# Side-chain swaps in a nanobody against a Bacillus DUF1878 protein

The starting design was a 122-residue nanobody (VHH), modelled with its CDR2 and CDR3 loops resting on a largely helical face of the target, a DUF1878 domain-containing protein from a Bacillus species. All structures and binding outcomes here were predicted by computer, and none was measured.

Target sequence: MRGRGRGMNMGLEKLAEKIAMLEFHQKLLLQMISGNKDKFNKLIIQKAVTEKELTVINELCEKLSIELEEQKAEGFVHFHPLFEEFTDAIRHKLQPKETVHAMFDQGIFMPLMTEFKKYV

Starting nanobody: QVQLQESGGGLVQAGGSLRLSCAASGTISSIKGYGWYRQAPGKERELVASITSRGVANYADSVKGRFTISRDNAKNTVYLQMNSLKPEDTAVYYCAVALNFLYPIPNLFDYWGQGTQVTVSS

The predicted pose of the binder on its target:
């Protein structure tokens, strides 16, 4: 093996070429999708959200949805602390306003996103 | 592999009620979500209701307030209580589960039932 990893560099170049091809195909496929029913799914693809990160988002939104309904039942009308918890979890890859609108338009976690729209 | 068995369909007069059940069996690790879909003749299959493993429910506007989805995680079973039924609710109803996909995002189901007919007469 060369000191600069010649054989590994050839393998890495082949992987990089394959990744570039897949990214091109992904862009083509994204152009073939229209309408609001996949708007958030398109966003997670465009922003390279991983499955592990999406698991965290799903679990958090489920937790916050339960907390929202409990707080509404107790007479609360302001939910900014829930919104801050949501934005803190997604901020590293996703902008809050764009994300809330995309989830709302796709129909995901609707009671939660209806309230969150008030803060974006 | 997973099998889904729907039950509870049938014929009912407008204004009546039905309760659908769907039991999942087989090699089941953890069900992430359940969905109820329906398809009327000549129409596309549409989502009626869905529920996460922790009980967060979502409903189509056309059934909101009339239908209630619930689940029993110990029995791997999902239910659809359908009240105030209308002739427009006539369709084949399908249950679906998300087992290998995350749920509700990306809102994909990997196993589907055979369907049960619901007919609402005038």
């Amino acid at each position: 093996m060369r000191g600069r990893g010649r054989g590994m560099n050839m393998g890495l170049e082949k992987l990089a070429e394959k990744i570039a091809m897949l990214e091109f195909h992904q862009k083509l496929l994204l152009q073939m999708i229209s309408g609001n029913k996949d708007k958030f799914n398109k966003l997670i693809i465009q922003k390279a959200v991983t499955e592990k990160e999406l698991t965290v988002i799903n679990e958090l939104c489920e937790k916050l949805s339960i907390e929202l309904e409990e707080q509404k039942a107790e007479g609360f009308v302001h939910f900014h602390p829930l919104f801050e918890e949501f934005t803190d979890a997604i901020r590293h890859k996703l902008q809050p306003k764009e994300t809330v609108h995309a989830m709302f338009d796709q129909g995901i976690f609707m009671p939660l996103m209806t309230e969150f729209k008030k803060y974006v | 592999q997973v099998q889904l068995q729907e039950s509870g369909g049938g014929l009912v007069q407008a204004g009546g009620s039905l309760r659908l059940s769907c039991a999942a069996s087989g090699t089941i690790s953890s069900i992430k979500g359940y969905g109820w879909y329906r398809q009327a003749p000549g129409k596309e299959r549409e989502l009626v209701a869905s529920i996460t493993s922790r009980g967060v429910a979502n409903y189509a506007d056309s059934v909101k307030g009339r239908f209630t989805i619930s689940r029993d995680n110990a029995k791997n079973t999902v239910y659809l209580q359908m009240n105030s039924l209308k002739p427009e609710d006539t369709a084949v109803y399908y249950c679906a589960v998300a087992l290998n996909f995350l749920y509700p995002i990306p809102n994909l189901f990997d196993y589907w039932g055979q369907g049960t007919q619901v007919t609402v007469s005038s």

Numbering runs sequentially along each chain, without an antibody scheme. Both chains have an N58, so keep an eye on which is meant.

In CDR2, T52 and the backbone of R54 hydrogen-bonded to target E62, while V56 lay against target E62, S65, I66 and F109. In CDR3, L102 sat on target E51, L54 and T55, and P104 touched target F109. Binder I105 nestled among target F40, L54, N58, I108 and F109, and the backbone of P106 hydrogen-bonded to target N41.

Each candidate was compared with the reference, meaning the best design up to that point. Swaps always name binder residues.

## T52K

Predicted affinity decreased with T52K in CDR2. Threonine had both hydrogen-bonded to target E62 and rested against it. Lysine next to glutamate looks attractive on paper, but this candidate could not be placed reliably on the target. Complementary charge alone was evidently not enough, and the starting design remained the reference.

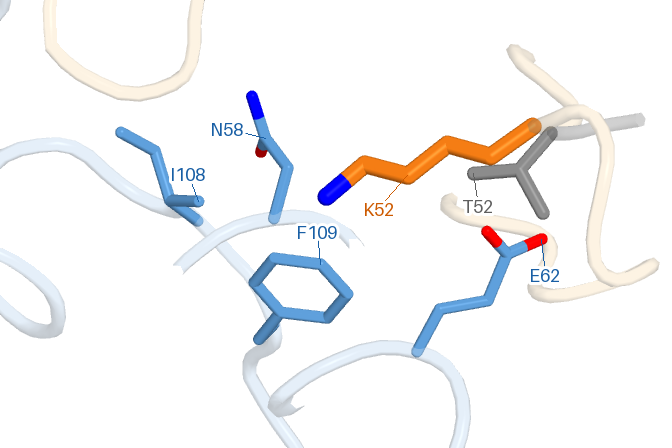
T52K laid onto the earlier pose near target N58, E62, I108 and F109, with the old side chain gray, the new one orange and target residues blue. The close-ups each come from a single predicted structure, whose polar contacts are dashed; the text goes by what most predictions agree on, which may be fewer bonds.

## S53R and L102R

The candidate combining S53R and L102R ranked lower. S53 had only grazed target E62, whereas L102 had covered target E51, L54 and T55. With both arginines present, no dependable binding mode emerged. Putting a charge where leucine met a hydrophobic neighbour may have been costly, but the two swaps could not be judged separately. Neither was kept.

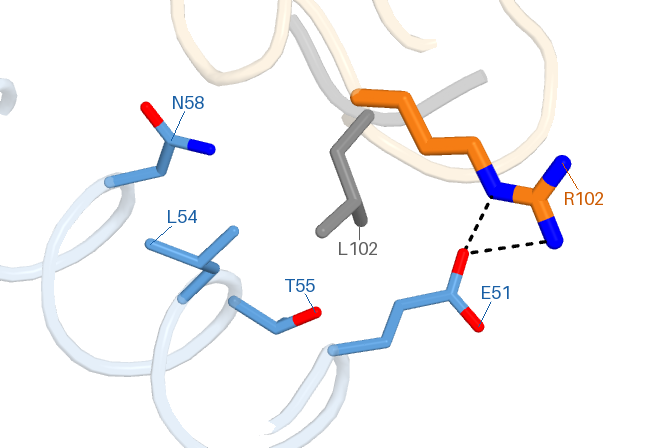
L102R beside target E51, L54, T55 and N58.

## V56R

Computed binding went down with V56R. The compact CDR2 valine had fitted against target E62, S65, I66 and F109, and the arginine version left the docking uncertain. The isoleucine and phenylalanine make that patch partly greasy, which probably suited valine better than a long, charged side chain. V56 stayed.

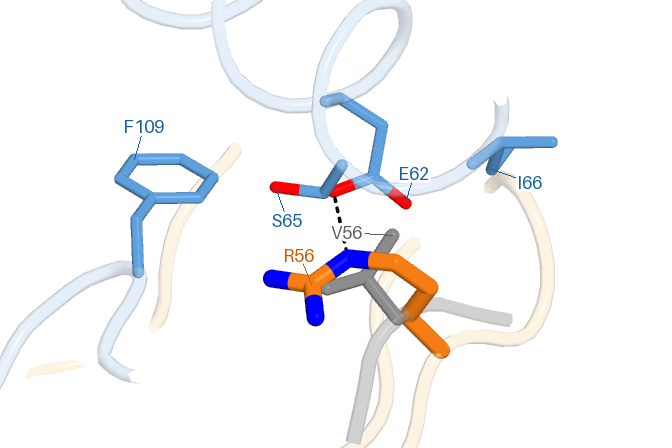
V56R with target E62, S65, I66 and F109.

## T52N and P106L

Together, T52N and P106L had a positive predicted effect. N52 preserved the hydrogen bond to target E62 but gave up threonine's packing. L106 kept the backbone hydrogen bond to target N41 and added side-chain contact with target N41 and L54.

The surrounding contacts shifted too. Binder F101 reached target T55, L102 reached target N58, and N107 hydrogen-bonded to the backbone of target Q106. Meanwhile, the backbone bonds from binder R54 to target E62 and from binder I105 to target N58 disappeared, as did the contact of P104 with target F109.

Replacing proline frees the backbone, and leucine offers more hydrophobic surface, so CDR3 may have settled more comfortably. This comparison could not divide the credit, however. Both swaps went into the new reference.

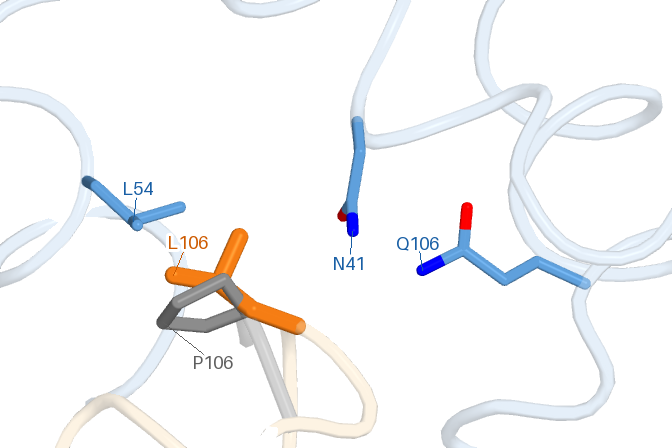
P106L near target N41, L54 and Q106.

## N100Y and L102W

Predicted affinity decreased sharply when N100Y and L102W were made together in CDR3. N100 had been at the fringe of target E51, while L102 lay on target E51, L54, T55 and N58. The doubly aromatic candidate had no convincing placement. Crowding against the helix was a plausible cause, although either ring could have been responsible, and both were dropped.

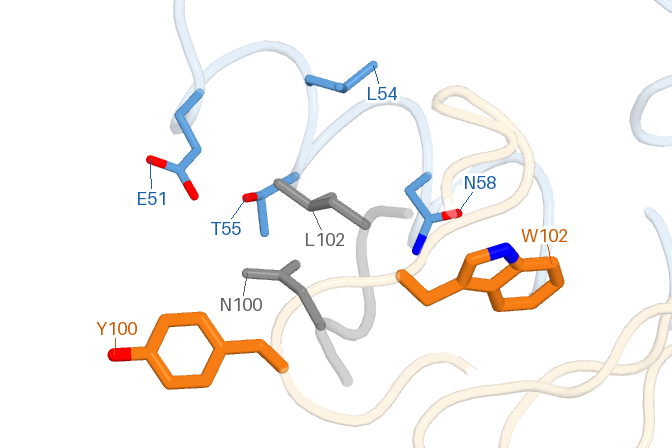
N100Y and L102W laid onto the earlier pose beside target E51, L54, T55 and N58.

## L106Y

L106Y ranked far lower. Leucine had fitted against target N41 and L54 while its backbone bonded to N41, and with tyrosine the complex could no longer be modelled with confidence. Since both proline and leucine had been accommodated, the likely difficulty was the broad, rigid ring or its hydroxyl. The reference kept L106.

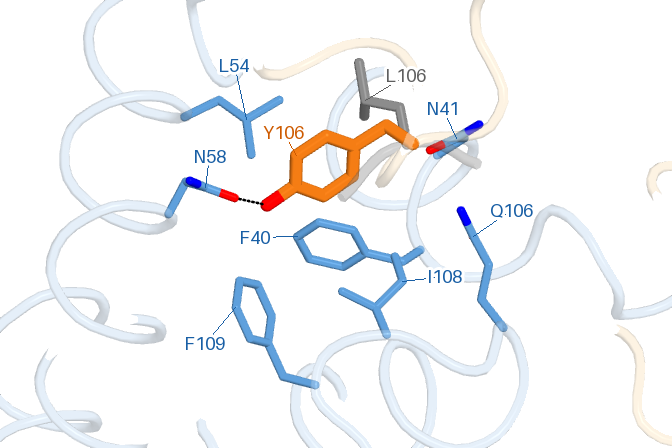
L106Y among target F40, N41, L54, N58, Q106, I108 and F109.

## L102I and I105V

The pairing of L102I and I105V was expected to hurt badly. In the reference, L102 covered target E51, L54, T55 and N58, and I105 touched target F40, L54, N58 and F109. Both swaps look conservative, yet no trustworthy pose survived them. One moves a branch closer to the backbone and the other removes a carbon, so together they may have loosened the fit around target L54. Neither was carried forward.

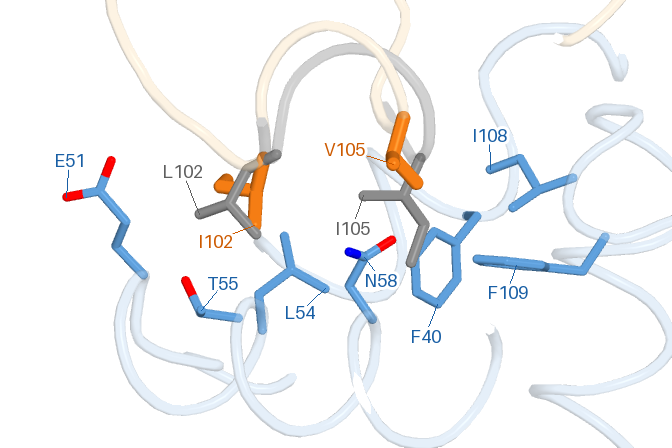
L102I and I105V with target F40, E51, L54, T55, N58, I108 and F109.

## L102Y

Computed binding went down steeply with L102Y alone. In place of leucine's contacts with target E51, L54, T55 and N58, there was no well-defined interface. With no second swap to blame, this suggested that the spot on the helix accommodated an aromatic ring poorly, even one with a hydroxyl to offer its polar neighbours. Leucine was retained.

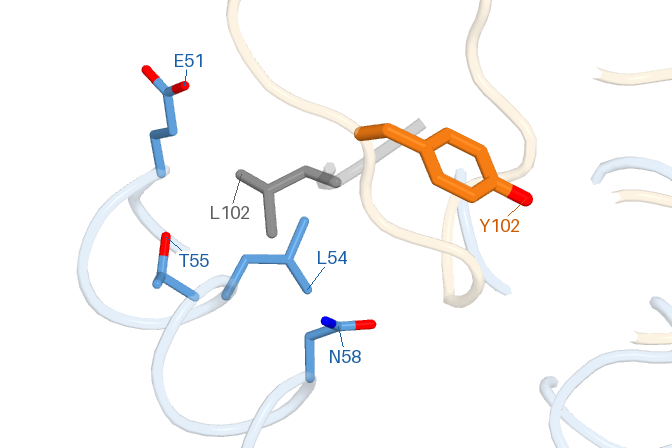
L102Y facing target E51, L54, T55 and N58.

## I105M

Predicted affinity increased with I105M. Isoleucine had touched target F40, L54, N58 and F109, and methionine kept F40, N58 and F109 while exchanging L54 for I57. Methionine is also nonpolar, but it is longer, unbranched and more flexible, which probably let it follow the contours between the two phenylalanines. This candidate became the reference.

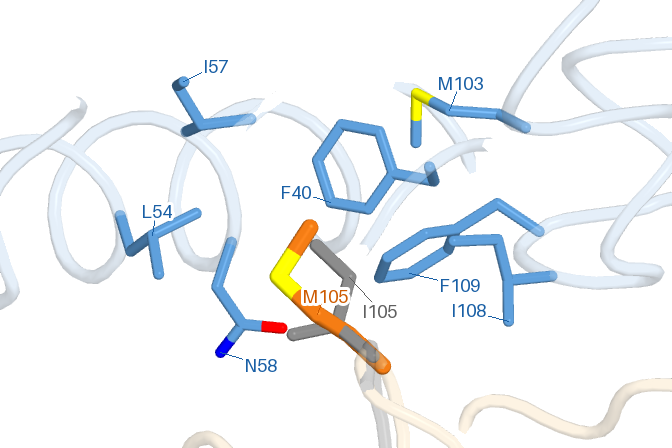
I105M among target F40, L54, I57, N58, M103, I108 and F109.

## L102I

On its own, L102I had a negative predicted effect. Isoleucine still reached target L54 and N58 but let go of E51 and T55. Over in CDR2, binder N58 also lost its hydrogen bond to the backbone of target G107 and its packing against target I108 and M110.

Leucine and isoleucine are isomers, so the problem was presumably shape, with a small local mismatch perhaps shifting the whole nanobody. The swap was discarded.

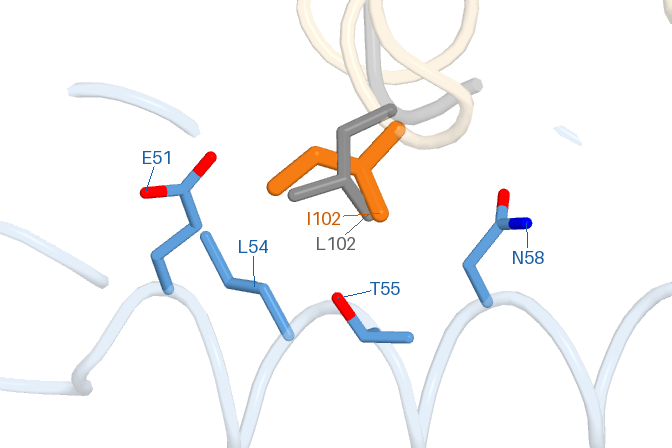
L102I against target E51, L54, T55 and N58.

## N100S

The N100S candidate ranked lower. Asparagine had only brushed target E51, and serine made no lasting contact with the target. So small a change in contacts did not really explain the result, though an effect on the shape of CDR3 was possible. N100 stayed.

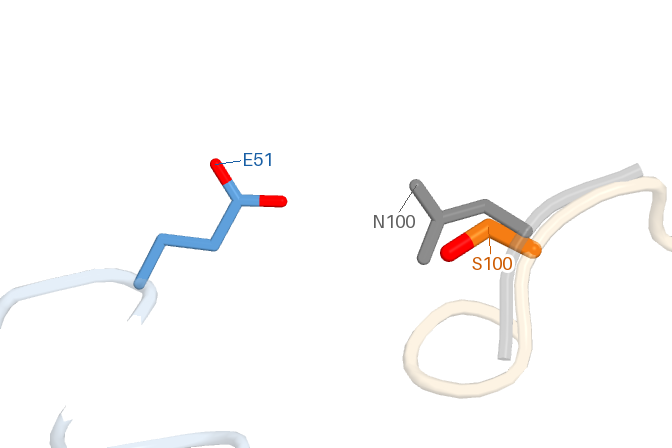
N100S near target E51.

## N52T

Computed binding went up with N52T, which restored the original residue. Threonine kept the hydrogen bond to target E62 and packed against it again, probably helped by its methyl group. The gain came despite the loss of a salt bridge between binder R54 and target E62.

In hindsight, this suggested that P106L had driven the earlier paired improvement, although I105M had since changed the background. The new reference carried T52, M105 and L106.

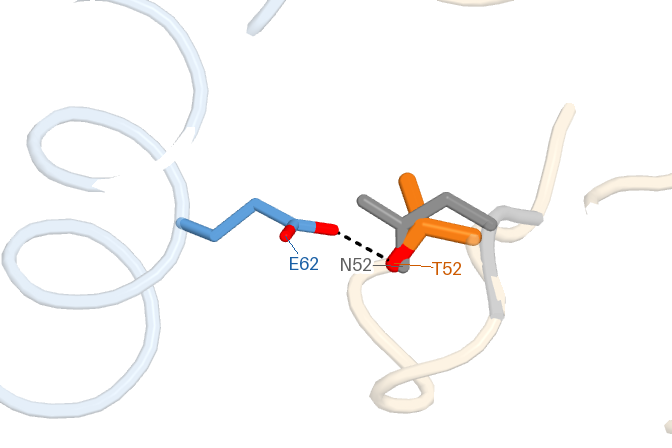
N52T next to target E62.

## N58A

N58A, in the binder's CDR2, was expected to hurt severely. The asparagine had hydrogen-bonded to the backbone of target G107, F109 and M110 and rested on target I108 and M110. Alanine held on to none of these. Binder T52 also lost its packing on target E62, and V56 came away from target S65 and I66.

Some contacts were gained: binder R54 formed a salt bridge with target E62, N100 hydrogen-bonded to target E51, and M105 touched target I108. They did not compensate. An amide can both donate and accept hydrogen bonds, and this one probably anchored CDR2 to the target's exposed backbone. Binder N58 was kept.

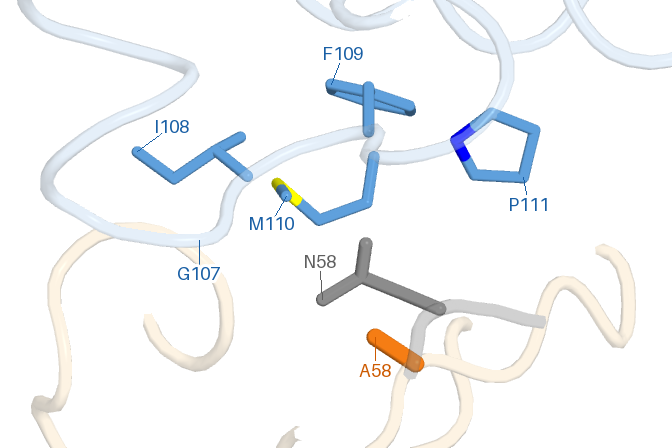
Binder N58A beside target G107, I108, F109, M110 and P111.

## T52R

The predicted effect of T52R was positive. Arginine gave up threonine's hydrogen bond to target E62 but still lay against it, and it reached further to hydrogen-bond with target N58 and pack on target F109. The backbone of binder M105 gained a hydrogen bond to target Q106, while V56 lost contact with target E62 and F109.

No salt bridge from R52 to target E62 appeared, and lysine had ranked lower here, so charge alone was an unlikely explanation. Arginine's flat guanidinium group may have been better at combining hydrogen bonding with packing near an aromatic ring. Lysine had been tried with a different CDR3, though, so the comparison was imperfect. R52 joined the reference.

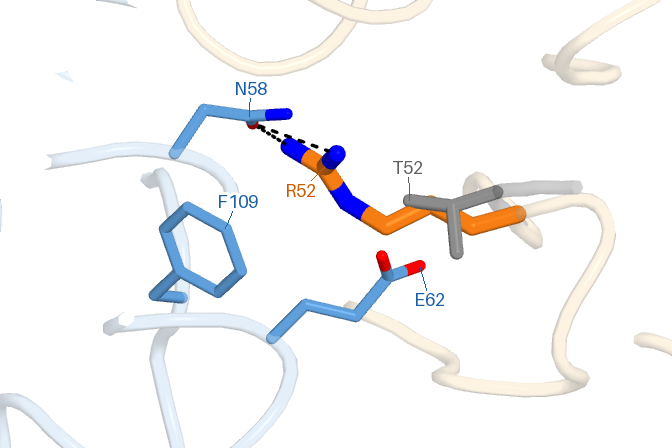
T52R with target N58, E62 and F109.

## L102F and N107K

Predicted affinity decreased greatly for L102F with N107K. L102 had been seated on target E51, L54, T55 and N58, and N107 had bonded to the backbone of target Q106. After the swaps, the nanobody's position was unresolved. Another ring at 102 fitted the pattern seen with tyrosine, but losing the amide at 107 could also have contributed. Both were rejected.

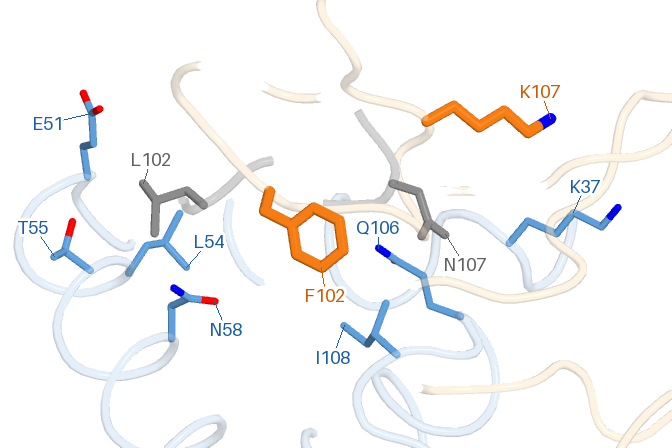
L102F and N107K laid onto the earlier pose near target K37, E51, L54, T55, N58, Q106 and I108.

## The final design and what the predictions favor

The best design differed from the start by T52R, I105M and P106L. It ranked far higher in predicted binding, and its interface was modelled with confidence.

Final nanobody: QVQLQESGGGLVQAGGSLRLSCAASGTISSIKGYGWYRQAPGKERELVASIRSRGVANYADSVKGRFTISRDNAKNTVYLQMNSLKPEDTAVYYCAVALNFLYPMLNLFDYWGQGTQVTVSS

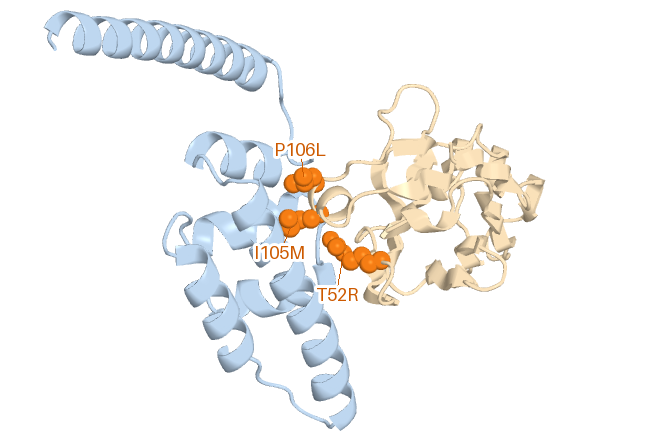
The final complex, with the target pale blue, the binder pale orange and the side chains that differ from the start shown as orange spheres.

In CDR3, the predictions favored nonpolar, nonaromatic side chains of the right shape at 102, 105 and 106. That meant leucine at 102 on target E51, L54, T55 and N58, flexible methionine at 105 against target F40, L54, N58 and F109, and leucine at 106 by target F40 and N41. Asparagine was preferred at 100, and N107 supplied a hydrogen bond to the backbone of target Q106.

In CDR2, they favored asparagine at 58 to grip the target backbone from G107 to M110, compact valine at 56 on target S65 and I66, and arginine at 52 to span target N58, E62 and F109.

The predictions argued against tyrosine at 102 or 106, stripping the amide from binder N58, and adding positive charge merely because a glutamate was nearby, as with T52K and V56R. Above all, they favored leaving L102 alone, since every candidate that replaced it ranked lower, even with isoleucine.